Redesigning a minibinder for an S24/S26 family peptidase

The target was an S24/S26 family peptidase from an unclassified Pseudarthrobacter, or possibly one domain of it. Its binding site ran along a helix, from charged and polar residues to a pair of alanines, and continued onto a strand and nearby loops.

Target sequence: MIMFARVSTYRPGPGSSGAPSDETVKRVLGLPGCLGIYYLLGKDNKSLSITLWGDEEALAGSKQQADKIRAETSAEQHMQILGVEEFEVLTQQLAD

Starting minibinder, 91 residues: MSEEELRELLRKYGFTEEEIEYIVWYVNNIATKIAELKEAIEDLKTSGGPNKPDIIELIIVDIALILKASADIASIIENRMKKLATGESSS

Here is the predicted structure of the unmutated complex.
């Protein structure tokens, strides 16, 4: 079901909450094949966005639009993009 | 110039810590957008036809964001220089 993830790493800047707007979340979830999103805030002024995809074609096909969304929203929210990496999900398990 | 050298220079010229944090953020944002722009240009050289319009759109977006960030830096500097000229005359 969930087979792939794209992980974007950010450093929140001045005036940033480190959290996406509702609009940004809707734009990402509207990308074909996107199954979900997590935003995480770390202790060392770092945040992560994790988008989840059902197959490699959906992940690859979303690249340009995801890059555009990230460029626009990180600039609007004063978040520095530190990196973008893609992963295959080897294990998925939630309690109960 | 390192990020810390930039901060020290701005302090020397009388910028507030808040102004410095925004300038540093915009400079880093420009650098990131330039790197992404370079990657998009390489993608355009190797991309098939269906992907080219999206890559071109990203290039346009990155250029626009670089210009906006540059203008924001210029605005902070102009406002600081105006305040120094009107209320904090040079020694």
């Amino acid at each position: 079901m969930i087979m792939f993830a794209r992980v974007s790493t950010y450093r929140p800047g001045p005036g940033s909450s480190g959290a996406p707007s509702d609009e940004t979340v809707k734009r990402v979830l509207g990308l074909p094949g996107c199954l979900g999103i997590y935003y995480l805030l770390g202790k060392d002024n770092k945040s992560l966005s994790i988008t989840l995809w059902g197959d490699e074609e959906a992940l690859a096909g979303s690249k340009q639009q995801a890059d555009k969304i990230r460029a626009e929203t990180s600039a609007e929210q004063h978040m520095q993009i530190l990196g973008v990496e893609e992963f295959e999900v080897l294990t998925q398990q939630l309690a109960d | 110039m390192s990020e810390e050298e930039l901060r020290e220079l701005l302090r020397k010229y009388g910028f507030t810590e808040e102004e410095i944090e925004y300038i540093v953020w915009y400079v880093n944002n420009i650098a990131t957008k330039i790197a992404e722009l370079k990657e998009a240009i390489e993608d355009l050289k190797t991309s098939g036809g269906p992907n080219k319009p999206d890559i071109i759109e990203l290039i346009i977006v990155d250029i626009a964001l670089i210009l906006k960030a540059s203008a924001d830096i210029a605005s902070i500097i102009e406002n600081r220089m105006k305040k120094l000229a009107t209320g904090e005359s040079s020694s």

The binder met this site with its second and third helices. Every effect on binding described here, like every structure, was predicted by computer rather than measured. Each mutant was made from and compared with the parent sequence, meaning the best design up to that point.

With D43N/D54N in place, the binder was predicted to underperform the parent sequence. Its Asp43 had formed a salt bridge with target Lys63, and its Asp54 had rested against target Gln64. The mutant could not be placed reliably on the target. Neutralizing the salt bridge may have hurt, but the two mutations were not separated.

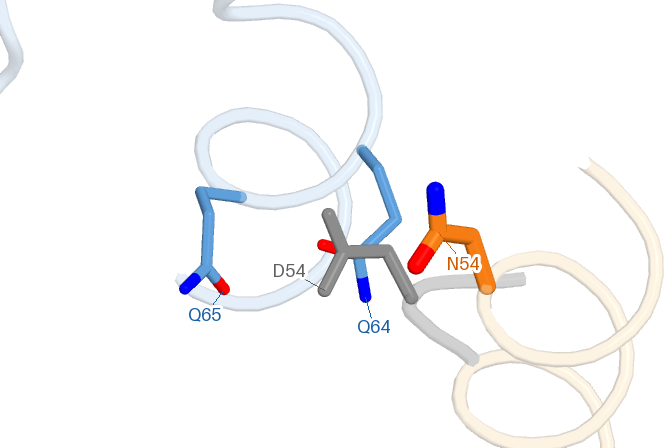
D54N beside target Gln64 and Gln65, with the old side chain in gray, the new one in orange and target residues in blue. Throughout, dashed lines are the polar contacts of just the one model drawn; the discussion ignores those that don't recur across predictions.

What N28Y/D54H produced was weaker predicted binding. Binder Asn28 had only grazed target Gln80, while binder Asp54 lay against target Gln64. With rings at both positions, no dependable arrangement of the complex emerged, leaving it unclear which was responsible.

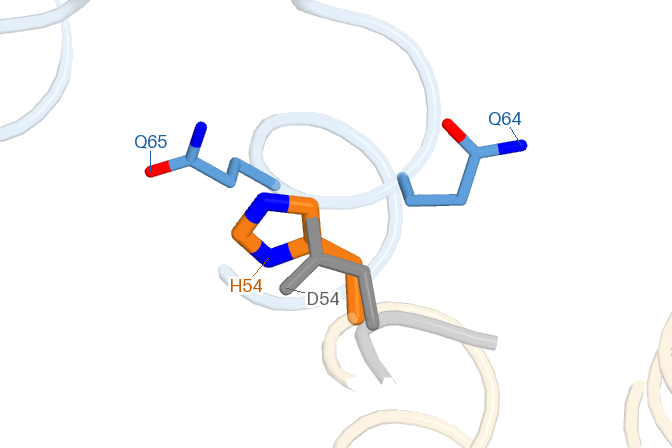
D54H with target Gln64 and Gln65.

Due to E21K/Y22F, the modelled interaction was undermined. Both binder positions still touched target Pro14, but phenylalanine, lacking the tyrosine hydroxyl, lost contact with target His78. Binder Thr32 also lost its hydrogen bond to target Gln80. New contacts, including a salt bridge from binder Glu39 to target Lys63, apparently did not compensate. Either the missing hydroxyl or the charge reversal could have been costly.

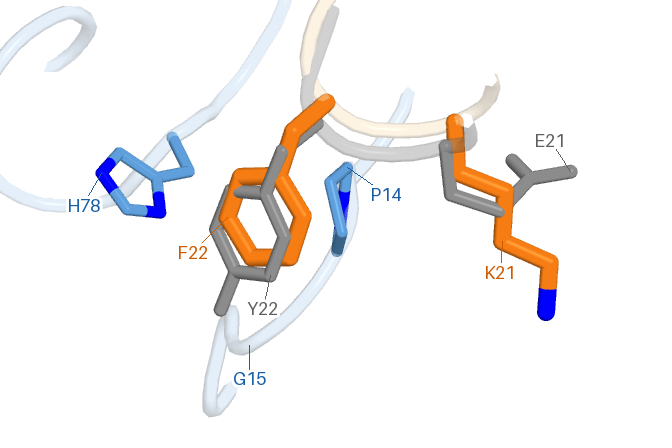
E21K and Y22F near target Pro14, Gly15 and His78.

In the W25A/D62Y mutant, predicted binding was far weaker than in the parent sequence. Binder Trp25 had spread across target Pro14, Ala75, His78 and Met79 and hydrogen-bonded to the His78 backbone, whereas binder Asp62 hardly reached target Ala71. The mutant had no trustworthy placement. Removing the large ring was a plausible cause, though the added tyrosine may have contributed.

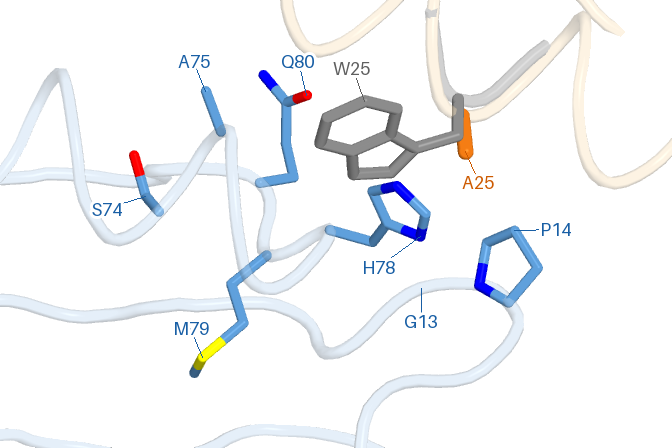
W25A laid onto the parent's pose, among target residues including Pro14, Ala75, His78 and Met79.

Once E57D was introduced, the binder was predicted to hold neither more nor less tightly. Its Glu57 had lain along target Lys68 and formed a salt bridge with it, which the shorter aspartate gave up. That ion pair seemed dispensable, although a new contact between binder Thr32 and target Ile81 may have offset the loss. Glutamate was retained.

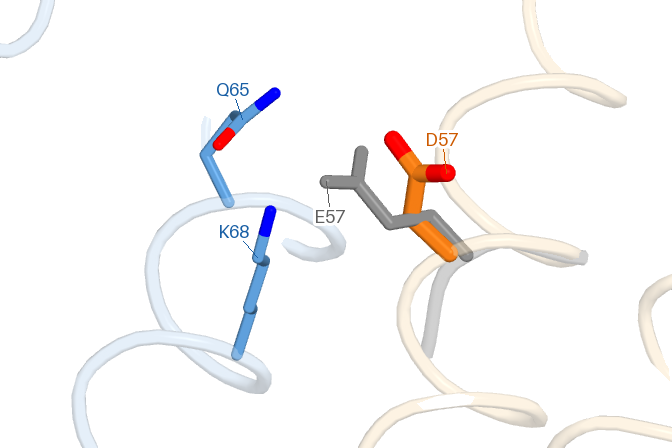
E57D beside target Gln65 and Lys68.

With L65I in place, the binder fell short of the parent sequence in predicted binding. Isoleucine touched target Ala71 and Ala75 just as leucine had, but binder Thr32 lost its hydrogen bond to target Gln80. Branching closer to the backbone may have subtly disturbed how the helix sat against this shallow surface.

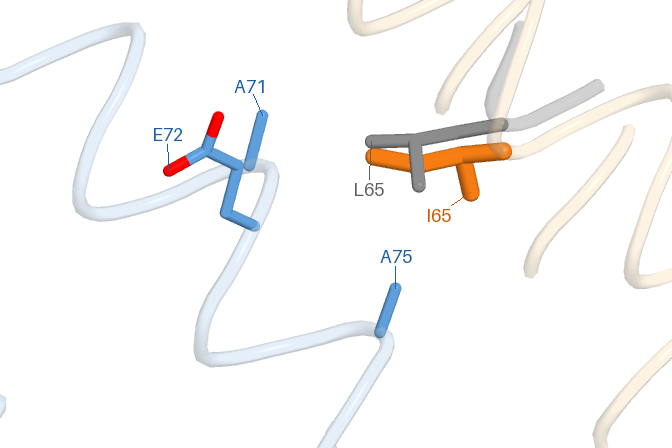
L65I facing target Ala71, Glu72 and Ala75.

W25F produced tighter predicted binding and became part of the parent sequence. Phenylalanine gave up tryptophan's contact with target Ala75 and its hydrogen bond to the target backbone, and binder Tyr22 let go of target His78. However, the new ring still met target Pro14, His78 and Met79, and also reached Gly13 and Gln80. A smaller aromatic group seemed to fit better between the loops and strand, enough to outweigh a hydrogen bond.

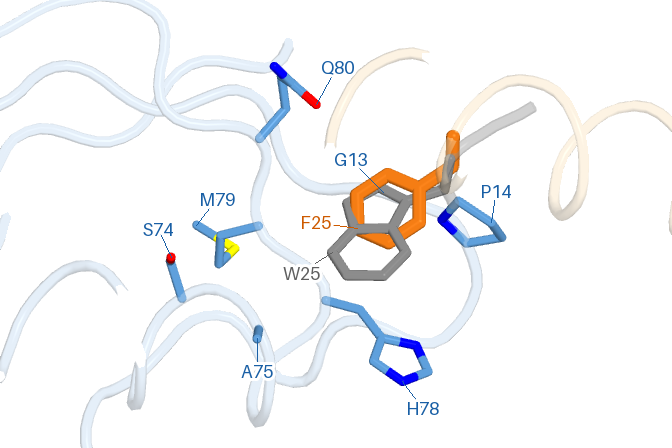
W25F among target residues including Gly13, Pro14, His78, Met79 and Gln80.

D54L left the computed interaction essentially undisturbed and was not kept. Leucine stayed against target Gln64 and Gln65 but could not make aspartate's hydrogen bond to Gln65, while binder Asn28 gained contact with target Gln80. Neither the charge nor the hydrogen bond at binder position 54 appeared essential here.

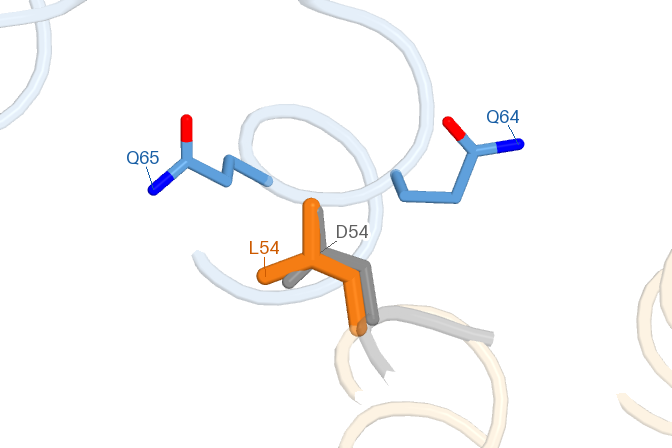
D54L next to target Gln64 and Gln65.

In the E21F mutant, the predicted hold on the target was much weaker than in the parent sequence. Binder Glu21 had only brushed target Pro14, and the mutant could not be positioned with confidence. So slight a contact did not explain so large a loss.

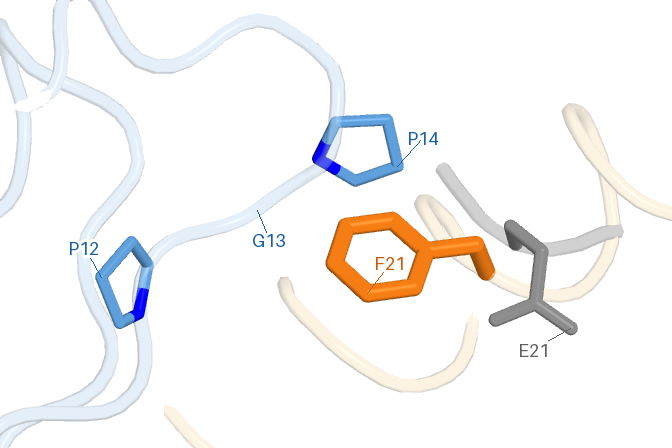
E21F by target Pro12, Gly13 and Pro14.

Once Y26K was introduced, the design became a far weaker binder in the prediction. Its Tyr26 had made only glancing contact with target His78, and no reliable complex was found with lysine there. The ring may have supported the binder's own structure, though the contacts did not establish this.

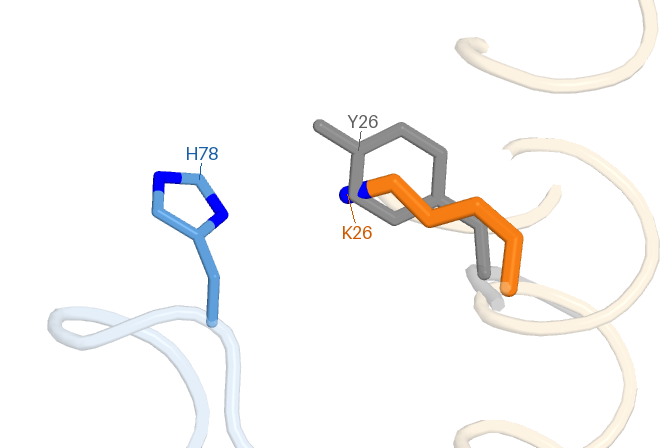
Y26K near target His78.

With L65H in place, the binder was expected to do worse than the parent sequence. Histidine kept leucine's contact with target Ala75 but lost Ala71. Farther away, binder Asp54 lost its hydrogen bond to target Gln65, and binder Asp43 came near the like-charged target Asp67. A new salt bridge from binder Glu3 to target Arg11 did not rescue the mutant. A polar ring probably suited the alanine methyl groups less well than leucine did.

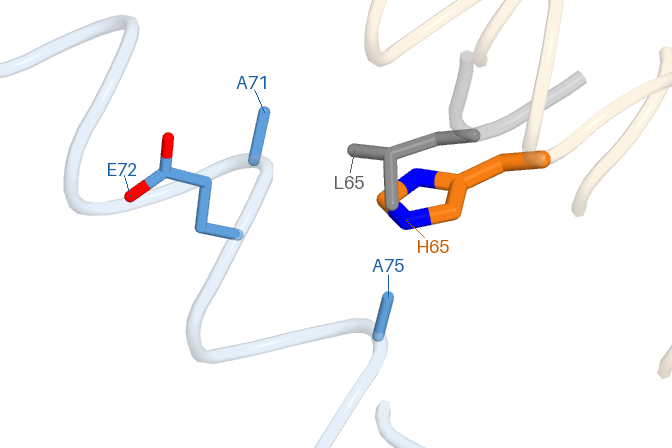
L65H opposite target Ala71, Glu72 and Ala75.

What N29L brought was much weaker modelled binding. Binder Asn29 had been hydrogen-bonded to target Gln80, including a bond involving the backbone, whereas leucine leaned on target Ala75 instead. Since the two side chains are similar in size, the loss suggested that polar pairing with the strand mattered more here than a greasy contact.

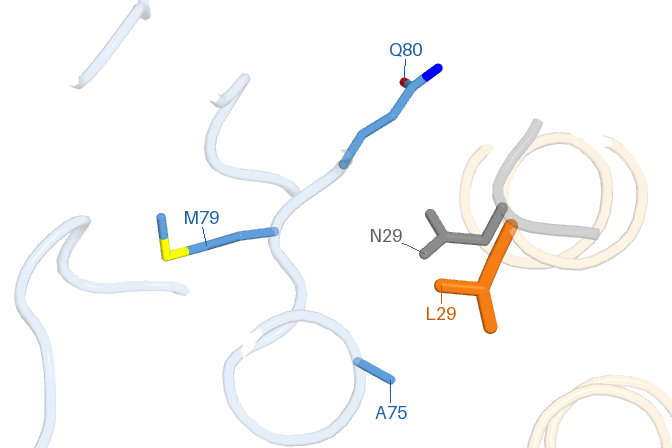
N29L with target Ala75, Met79 and Gln80.

Due to K33F, the predicted interaction was greatly reinforced, and this mutant became the parent sequence. Phenylalanine touched target Ala71, as lysine had, while binder Glu21 and Asn28 settled against target Pro14 and Gln80, respectively. A flat nonpolar ring probably covered the alanine patch better than a flexible, charged chain, which is costly to shield from water.

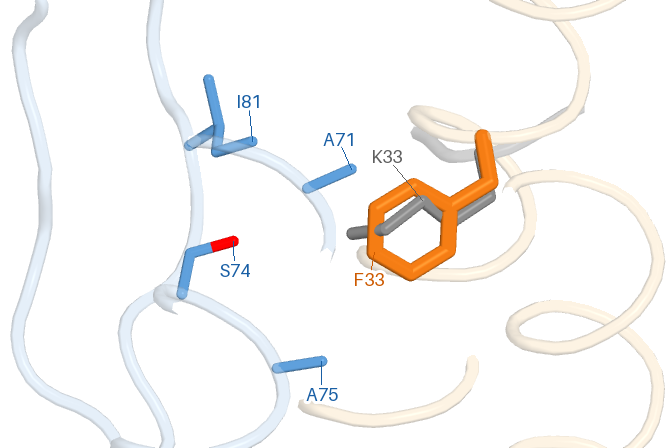
K33F beside target Ala71, Ser74, Ala75 and Ile81.

In the I55V/L58W mutant, computed binding was far weaker than in the parent sequence. Binder Ile55 had sat against target Gln64, and binder Leu58 against target Asp67 and Lys68. The mutant found no convincing placement. Tryptophan may have been too bulky between the helices, but trimming the isoleucine could also have hurt.

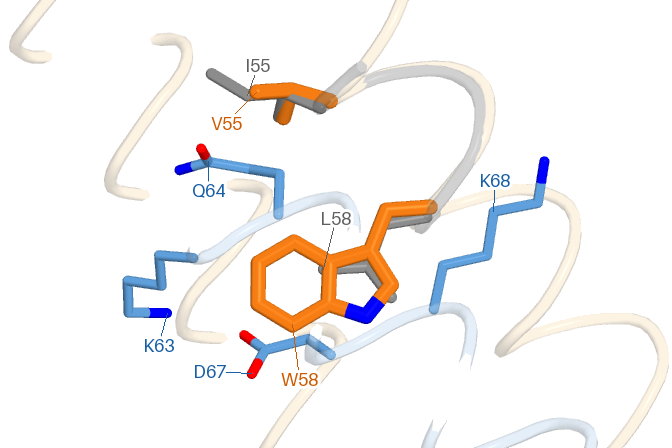
I55V and L58W laid onto the parent's pose, with target Lys63, Gln64, Asp67 and Lys68.

Once S75N was introduced, predicted affinity stayed about the same, and the mutation was not carried forward. Neither serine nor asparagine at binder position 75 made lasting contact with the target, consistent with a mild swap away from the interface.

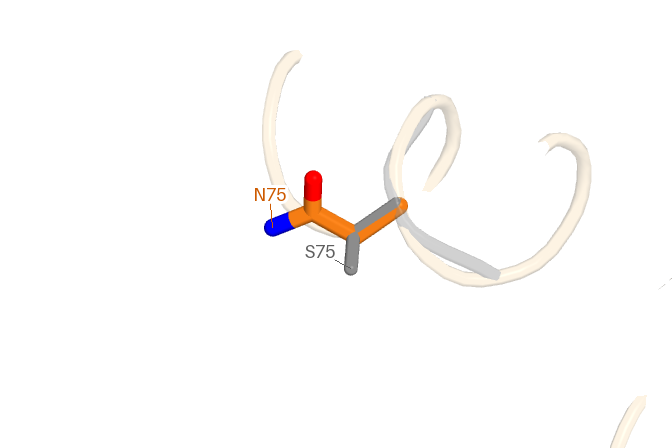
S75N on the binder, with no target residue close enough to be drawn.

With V61A/D62L in place, the binder was predicted to outbind the parent sequence, and both mutations were kept. Binder Ala61 retained valine's contact with target Lys68 but lost target Glu72, while binder Leu62, like the aspartate before it, only skimmed target Ala71. Around them, binder Phe33 gained target Ala75, binder Leu58 gained target Gln64, and binder Leu65 shifted from target Ala75 to Glu72. Binder Glu36 also no longer sat close to the like-charged target Asp67. Less bulk at 61, less charge at 62, or both may have let the helices settle more favorably.

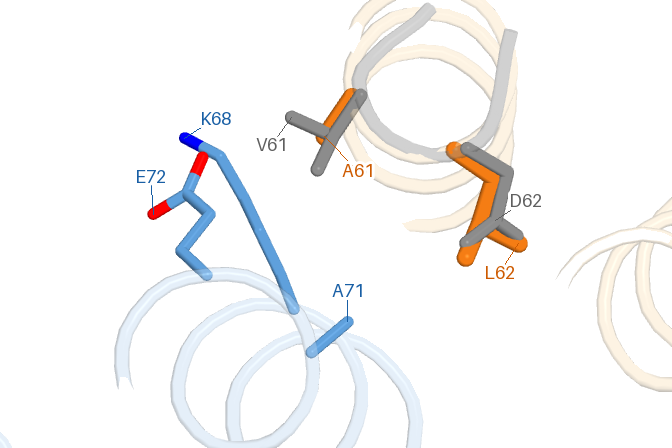
V61A and D62L near target Lys68, Ala71 and Glu72.

The best design overall carried W25F/K33F/V61A/D62L. It was predicted to bind far better than the starting design, and its interface was modelled with confidence.

Final sequence: MSEEELRELLRKYGFTEEEIEYIVFYVNNIATFIAELKEAIEDLKTSGGPNKPDIIELIIALIALILKASADIASIIENRMKKLATGESSS

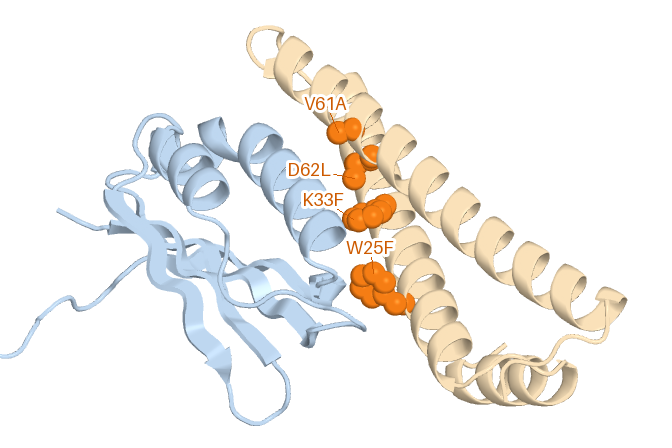
The final complex, with the target in pale blue, the binder in pale orange and side chains that differ from the start as orange spheres.

Taken together, the predictions favored a binder with two phenylalanines on its second helix: Phe25 against target Gly13, Pro14 and His78 through Gln80, and Phe33 over target Ala71 and Ala75. Between them, asparagine was strongly preferred to leucine at binder position 29, although its hydrogen bonds were not among the final contacts. On the third helix, the favored design laid aliphatic Ile55, Leu58 and Leu65 along the target helix from Gln64 to Glu72, accompanied by the Ala61 and Leu62 pair. At the polar end, acidic binder Glu39 and Asp43 paired with target Lys63, while binder positions 54 and 57 each tolerated a substitution.

The predictions argued against isoleucine or histidine at binder position 65, phenylalanine at 21 and lysine at 26, even though the residues replaced in those last two cases had hardly met the target. With less certainty, because each came with a second mutation, they also argued against removing the ring at binder position 25, neutralizing 43 or enlarging 58 to tryptophan.